Designing a minibinder against Protein NATD1

The target is Protein NATD1 from Blattodea.

Target sequence: MLRCSARLLMKGVPNTNAADRGGLTKALSTKTFVVKHDDVNHMFYIELDNDVAFIQYDKFNNILDYNETQVPPAFQRRGIAQILAKAAFDHVVKNDLKMKVTCPYLQKYLEEHALPEYTSRIVE

Starting binder: QERIPVEEAERIIEEAFRGKVSPIFWAATLYMLRRHEGTISLREFERMMRRLREAKRRQREAAAQ

Structure prediction before any mutation:
């Protein structure tokens, strides 16, 4: 048998400690970099104290053009841009959309995470 | 390549859009504009203006539901 399910690893983890601090830890001042999607204003974002990290897109029918990624300097190098990128690309996959990836950071992300489900949905 | 001063671009978008789009989108827009050093290309500014107009329209449509 050659298949191995990676999905199992996500379910078994540590929410059991959560009674004391689970909801509170995730709901503490950091919110642990929760990505929100504003489909009215076409952006994925994370609120960071008095700042915002985001990916902006334009939408044309079923094609999203991911053209801006910004992370405030004080919050860089904490994986925030990677969290945003994953959320943006998973959205395209989950909703059966297509995308253009014109932002240089996101192009680099795809070089490192060239999943067929992402790359098969890129249009020129 | 035409460019406009960031200060002028900021005045234009404030006059037209202050209070007309969500606070988060407004903050993101100003952040993107202010990262330019001195000037922004007209093409980038027009793209920013288009997004602001669309966000304003969509915000009004969402509020009317």
């Amino acid at each position: 048998m050659l298949r191995c399910s990676a999905r199992l690893l996500m379910k078994g983890v540590p929410n059991t400690n959560a009674a004391d601090r689970g909801g509170l830890t995730k709901a503490l001042s950091t919110k642990t970099f929760v990505v929100k999607h504003d489909d009215v204003n076409h952006m994925f974002y994370i609120e960071l104290d008095n700042d915002v990290a985001f990916i902006q897109y334009d939408k044309f029918n079923n094609i999203l053009d991911y053209n801006e990624t910004q992370v405030p300097p004080a919050f860089q190098r904490r994986g925030i841009a990677q969290i945003l990128a994953k959320a943006a690309f998973d959205h395209v996959v989950k909703n059966d959309l297509k995308m253009k990836v014109t932002c240089p950071y996101l192009q680099k992300y795809l070089e490192e995470h060239a999943l067929p489900e992402y790359t098969s949905r890129i249009v020129e | 390549q035409e460019r406009i001063p960031v200060e002028e671009a900021e005045r234009i978008i404030e006059e037209a859009f202050r209070g007309k789009v969500s606070p988060i989108f407004w903050a993101a827009t100003l952040y993107m504009l202010r990262r330019h050093e001195g000037t922004i290309s007209l093409r980038e500014f027009e793209r920013m203006m288009r997004r602001l107009r669309e966000a304003k329209r969509r915000q009004r449509e969402a509020a009317a539901q």

All structures and changes in binding described here come from computation, not from measurement.

1. The starting design, our first reference, has no reliable bound pose, so its Ala55 in helix 3 has no assignable contacts. In the model, does A55L tighten or loosen the complex? Result: It loosens the modelled complex. The binder still cannot be placed with confidence, so contacts offer no explanation.

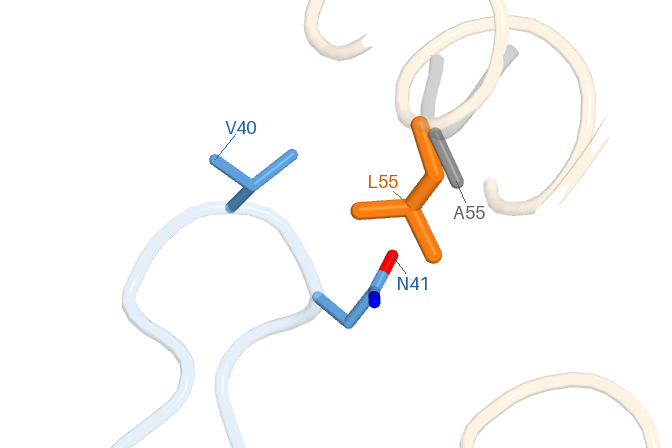
A55L with the old binder overlaid on the new pose, showing the old side chain in gray, the new one in orange and target Val40 and Asn41 in blue. These views use one predicted model apiece and draw its polar contacts as dashes; only those that persist from model to model count as bonds in the text.

2. Binder Arg51, also in helix 3, likewise has no known partners in the reference. How would you rate the effect of R51A on binding? Result: Most likely harmful, by prediction. The pose remains uncertain with alanine, leaving the cause unclear.

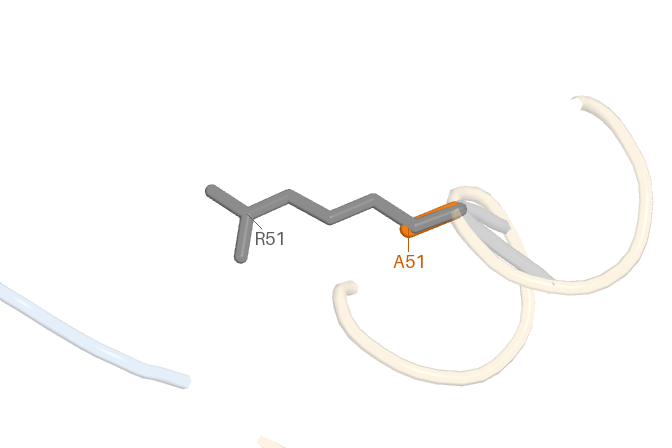
R51A with the old binder overlaid on the new pose and no target residue near enough to draw.

3. Binder Ala28 lies in helix 2, its contacts also undefined. Is A28Y predicted to strengthen or weaken binding? Result: Predicted to weaken it. Tyrosine adds considerable bulk, but there is no dependable pose to show whether that is the problem.

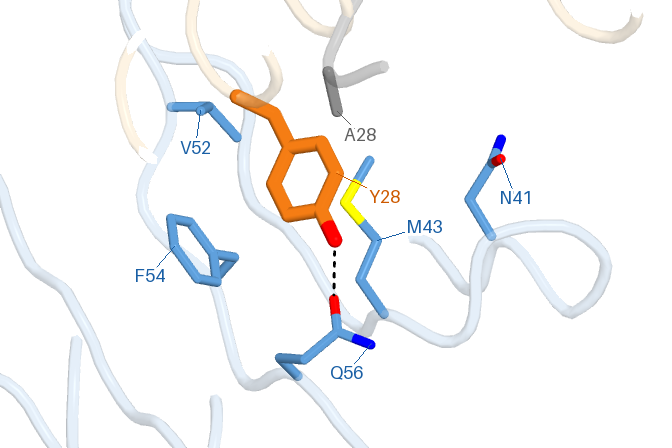
A28Y with target Asn41, Met43, Val52, Phe54 and Gln56.

4. Neighbouring Ala27 in the binder's helix 2 has no established contacts either. Would you expect A27K to make a better or a worse binder? Result: A far better predicted binder. A confident pose emerges, with Lys27 forming a salt bridge to target Glu47 and resting against target Val52. Lysine probably suits this site by offering both a positive tip and a long hydrocarbon stem. This variant becomes the reference.

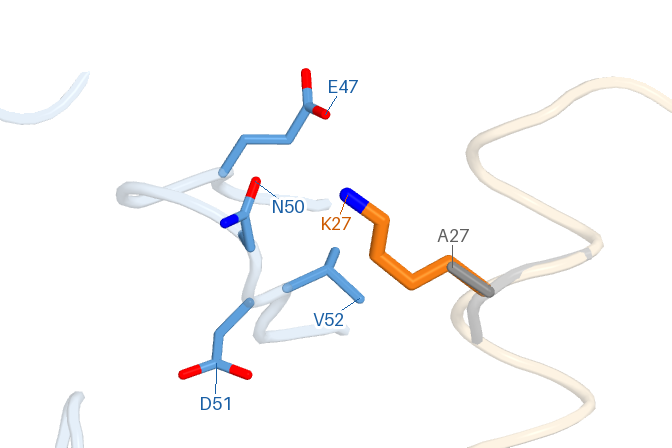
A27K with the old binder overlaid on the new pose, beside target Glu47, Asn50, Asp51 and Val52.

5. Binder Arg58 in helix 3 lies against target Val40 and His42 and hydrogen-bonds to the Val40 backbone. Is R58F predicted to bind worse than the reference? Result: No, they are comparable in the model. Phe58 keeps only the packing with Val40, and binder Ser22 loses its hydrogen bond to target Asn41. The lost contacts may matter little, or the ring may compensate. Arg58 stays.

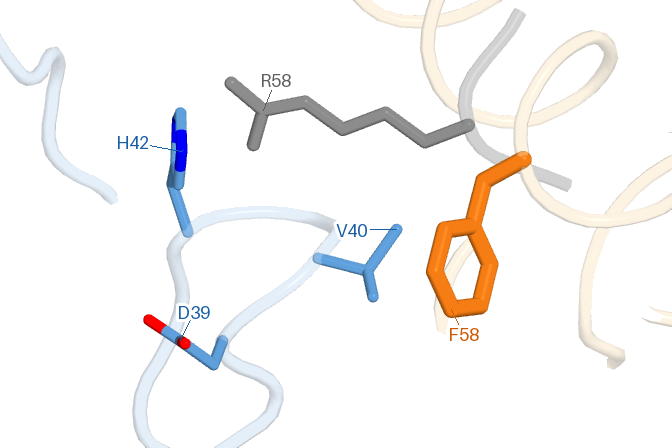
R58F with target Asp39, Val40 and His42.

6. Binder Ile24 in helix 2 nestles against target Tyr45, Glu47 and Val52. Does I24L tighten or loosen the modelled complex? Result: It loosens it greatly, and the prediction no longer gives a reliable pose. Leucine has the same size but branches farther from the backbone, so this patch probably depends on side-chain shape.

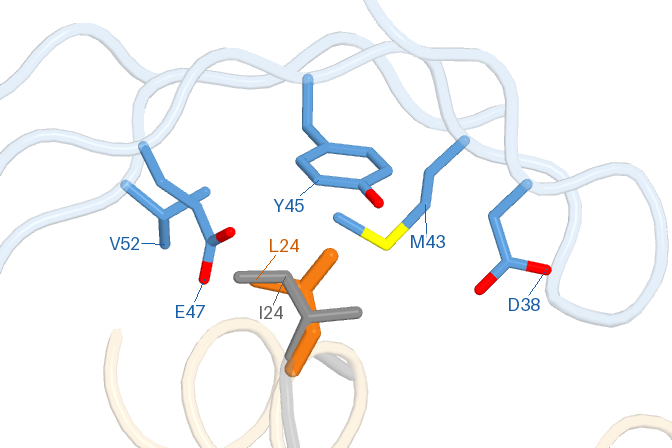
I24L with target Asp38, Met43, Tyr45, Glu47 and Val52.

7. Binder Arg51 now hydrogen-bonds to target Gln56 and Asn67 and forms a salt bridge with target Asp58. How would you rate R51M? Result: Most likely harmful to predicted binding. Met51 only leans on Gln56. Binder Tyr31 also loses contact with target Phe54, and binder Arg35 comes near the like charge of target Arg7. Methionine's length apparently cannot replace arginine's polar interactions.

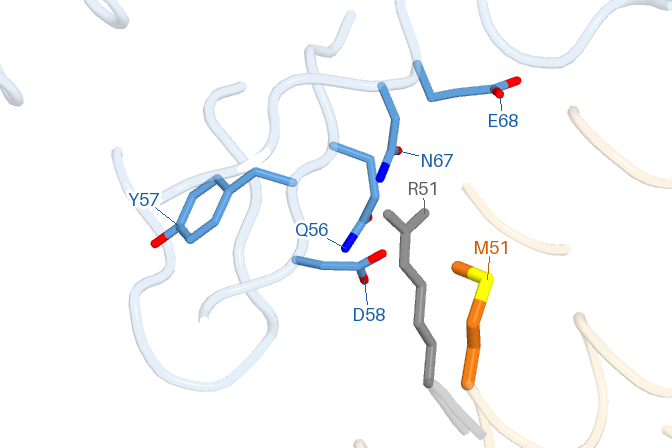
R51M with target Gln56, Asp58 and Asn67.

8. R51Y replaces the same arginine, the partner of target Gln56, Asp58 and Asn67. Is it predicted to strengthen or weaken binding? Result: Predicted to weaken it. Tyr51 hydrogen-bonds to Asn67 and touches Asp58, but cannot pair with its charge, which may explain the decline. Binder Ala28 and Tyr31 also lose their packing with target Met43 and Phe54, respectively.

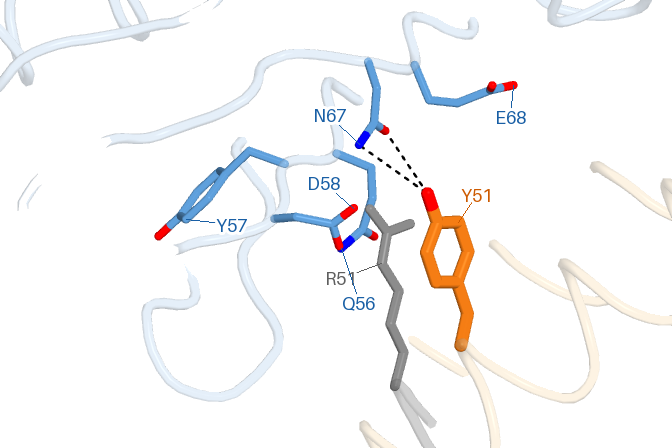
R51Y with target Gln56, Asp58 and Asn67.

9. In the reference, binder Ala28 sits against target Met43 and Phe54. Would you expect A28M to make a better or a worse binder? Result: A worse one, by prediction. Met28 keeps both partners and also reaches target Gln56, so lost contacts are not the explanation. Since tyrosine also fared worse, a small side chain may be needed to let helix 2 lie close to the target's strands.

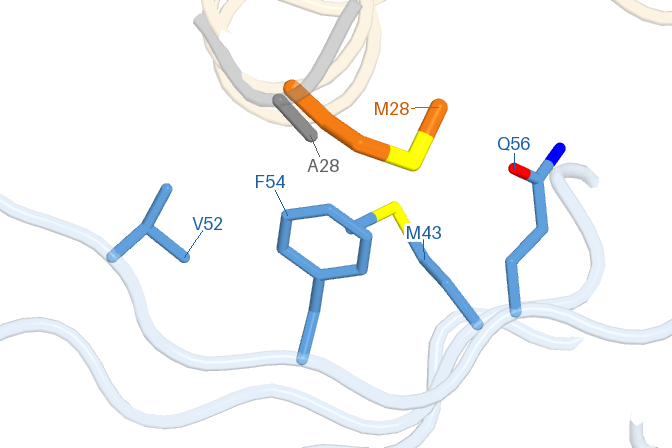
A28M with target Met43, Val52, Phe54 and Gln56.

10. Binder Met32 in helix 2 contacts target Phe54 and Glu68. Is M32I predicted to bind worse than the reference? Result: No, it is predicted to bind better. Ile32 touches the same residues, so the contacts alone do not explain the gain. Its less flexible side chain may lose less freedom on binding. M32I joins A27K in the reference.

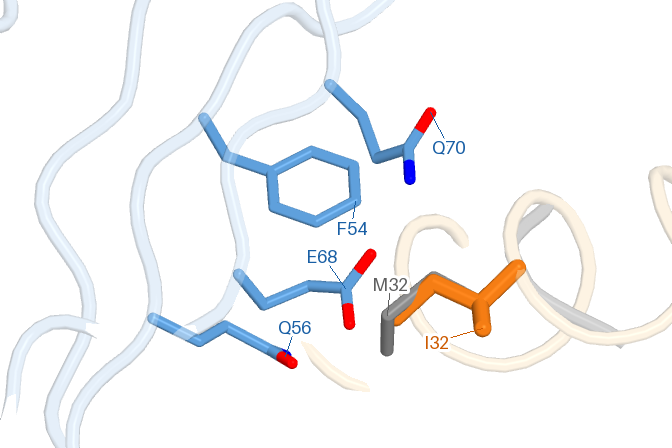
M32I with target Phe54, Gln56, Glu68 and Gln70.

11. Binder Glu54 in helix 3 makes no persistent contact with the target. Does E54D tighten or loosen the modelled complex? Result: Neither; the modelled complex is about as tight as before. Asp54 also lacks a steady partner, which probably explains why shortening the acid matters little. The edit is not kept.

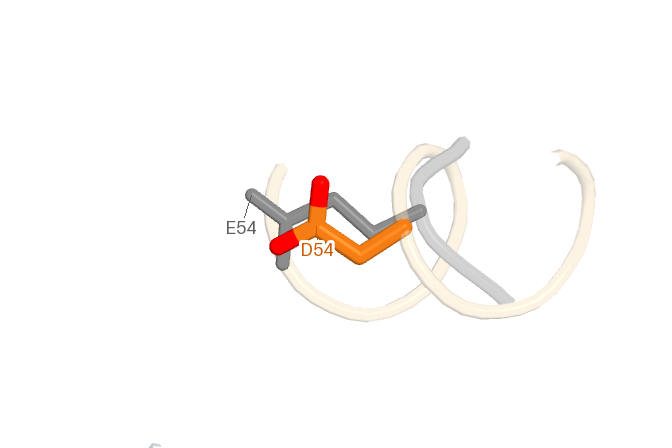
E54D, with no target residue near enough to draw.

12. In the current reference, binder Lys27 has target Val52 as its steady contact. How would you rate K27V? Result: Most likely very harmful to predicted binding. Val27 still touches Val52, so that contact does not account for the drop. Lysine's reach and charge near target Glu47 and Asp51 may be what matters, as both valine and the original alanine lack them.

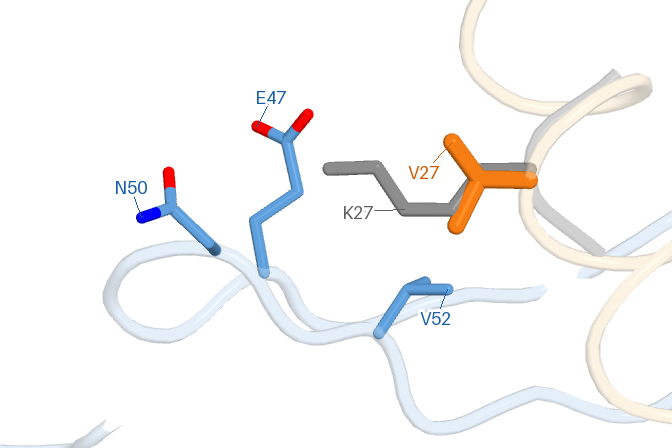
K27V with target Glu47, Asn50 and Val52.

13. Binder Arg47 in helix 3 has no consistent target partner in the reference. Is R47D predicted to strengthen or weaken binding? Result: Neither; predicted binding stays about the same. Asp47 meets target Arg3 in a salt bridge, while binder Phe25 and Tyr31 lose contact with target Met43 and Phe54, respectively. The gain and losses may cancel. Arg47 stays.

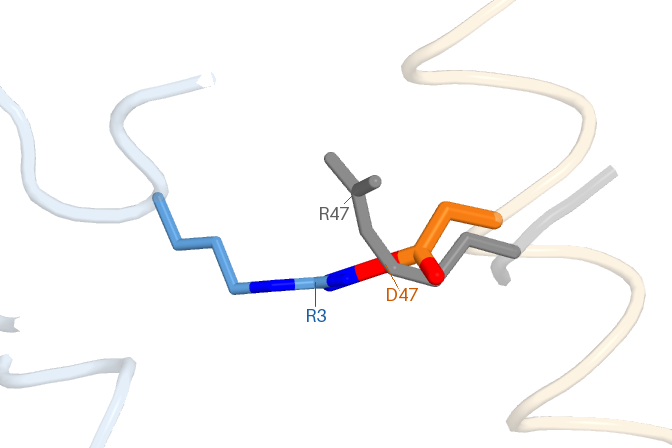
R47D with target Arg3.

14. Binder Arg51 still links target Gln56, Asp58 and Asn67. Would you expect R51N to make a better or a worse binder? Result: A worse predicted binder. Asn51 only grazes Asp58, probably because it is short and uncharged. Binder Arg50 also loses its salt bridge to Asp58, and binder Phe25 its contact with target Met43.

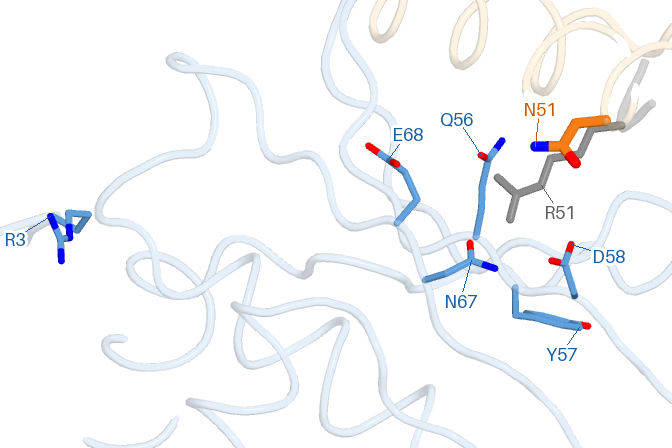
R51N with target Arg3, Gln56, Asp58 and Asn67.

15. R51Q puts a glutamine where the binder's arginine engages target Gln56, Asp58 and Asn67. Is this variant predicted to bind worse than the reference? Result: Yes, far worse in the model. Gln51 finds no lasting partner, and the salt bridge from binder Arg50 to Asp58 disappears. A neutral amide seems a poor substitute for arginine's charged group.

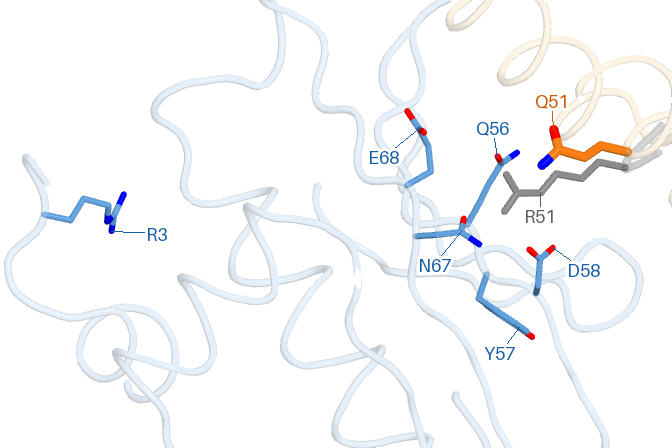
R51Q with target Arg3, Gln56, Asp58 and Asn67.

16. R51P exchanges that same partner of target Gln56, Asp58 and Asn67 for proline. Does it tighten or loosen the modelled complex? Result: It loosens the modelled complex greatly, and no trustworthy pose remains. Besides removing the charge, proline lacks the backbone NH used in helical hydrogen bonds and may distort helix 3.

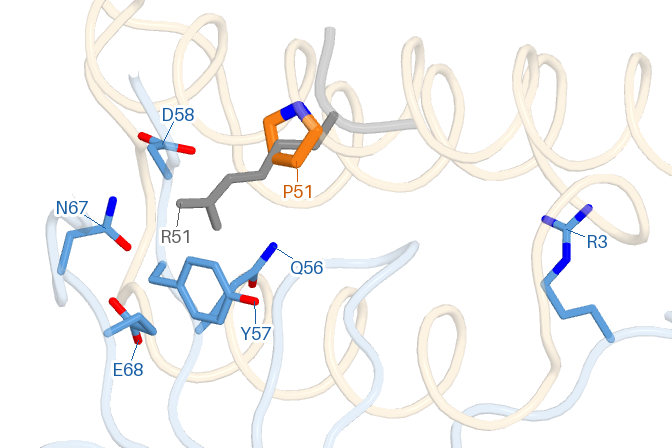
R51P with target Arg3, Gln56, Asp58 and Asn67.

17. Binder Tyr31 in helix 2 rests against target Phe54, Gln70 and Pro72. Is Y31K predicted to strengthen or weaken binding? Result: Predicted to strengthen it. Lys31 forms a salt bridge with target Asp51, lies along target Val52 and Phe54, and makes a backbone hydrogen bond with Gln70. Binder Lys27 and Arg35 gain hydrogen bonds to the backbones of target Asn50 and Thr69, respectively, and binder Ile32 reaches target Gln56. The binder gives up hydrogen bonds from Arg35 to target Gln70 and from Arg51 to target Gln56, plus Arg50's salt bridge to target Asp58. Adding a charge pair while retaining nonpolar contact probably helps outweigh these losses. Y31K enters the reference.

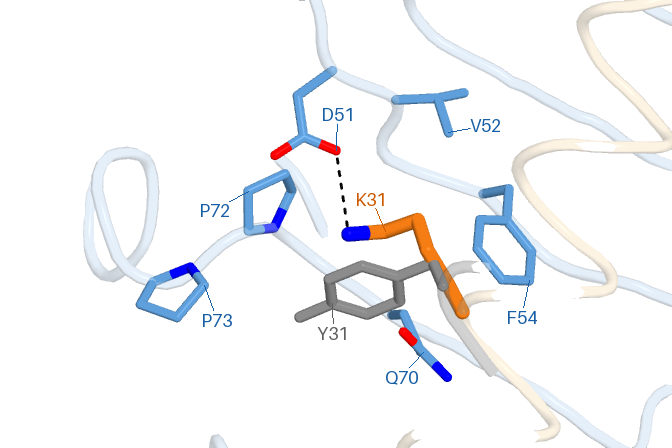
Y31K with target Asp51, Val52, Phe54, Gln70 and Pro72.

18. Binder Lys31 engages target Asp51, Val52, Phe54 and Gln70. Would you expect K31R to make a better or a worse binder? Result: A worse one, by prediction. Arg31 keeps the Asp51 salt bridge but loses the other partners, and binder Arg35 no longer bonds to the backbone of target Thr69. Charge alone appears insufficient, and lysine's slimmer tip may fit better. Lys31 stays.

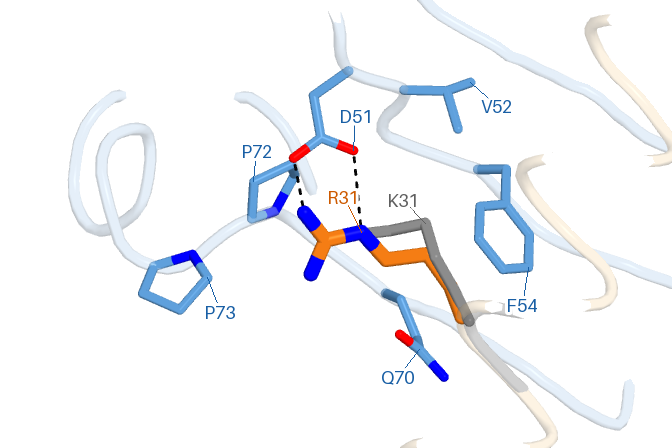
K31R with target Asp51, Val52, Phe54, Gln70 and Pro72.

The best design overall is A27K/Y31K/M32I. It has a confidently modelled interface and is predicted to bind far better than the starting design.

Final binder: QERIPVEEAERIIEEAFRGKVSPIFWKATLKILRRHEGTISLREFERMMRRLREAKRRQREAAAQ

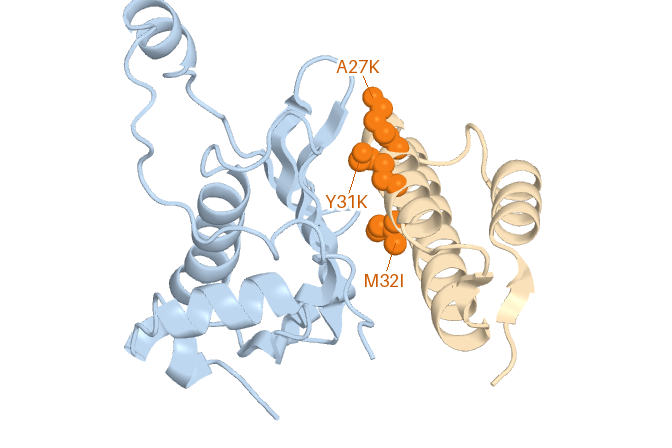
The whole final complex, with the target in pale blue, the binder in pale orange and the A27K/Y31K/M32I side chains as orange spheres.

The predictions favor a binder whose helix 2 covers the target's strands around Met43, Tyr45, Val52 and Phe54. On the binder, Ile24, Phe25, a small Ala28 and Ile32 supply the nonpolar surface. Lysines are favored at binder positions 27 and 31, where their stems lie against target Val52 and they form polar links to target Asn50 and Asp51. Binder Ser22 and Arg35 flank this patch with hydrogen bonds to target Asn41 and Thr69, though neither they nor Phe25 are tested by an edit.

On helix 3, the predictions favor arginine at position 51, facing target Gln56, Asp58 and Asn67; every replacement tried fares worse. Binder Glu44 and Arg47 pair with target Arg3 and Asp58, respectively, in the final model. Positions 47, 54 and 58 each tolerate the one edit tried in an earlier reference.

The predictions argue against leucine at binder position 24, bulk at 28, short nonpolar residues at 27, and trading Lys31 for arginine or Arg51 for a neutral residue. Even conservative edits can lower predicted binding on this surface, which seems to select for shape as well as charge.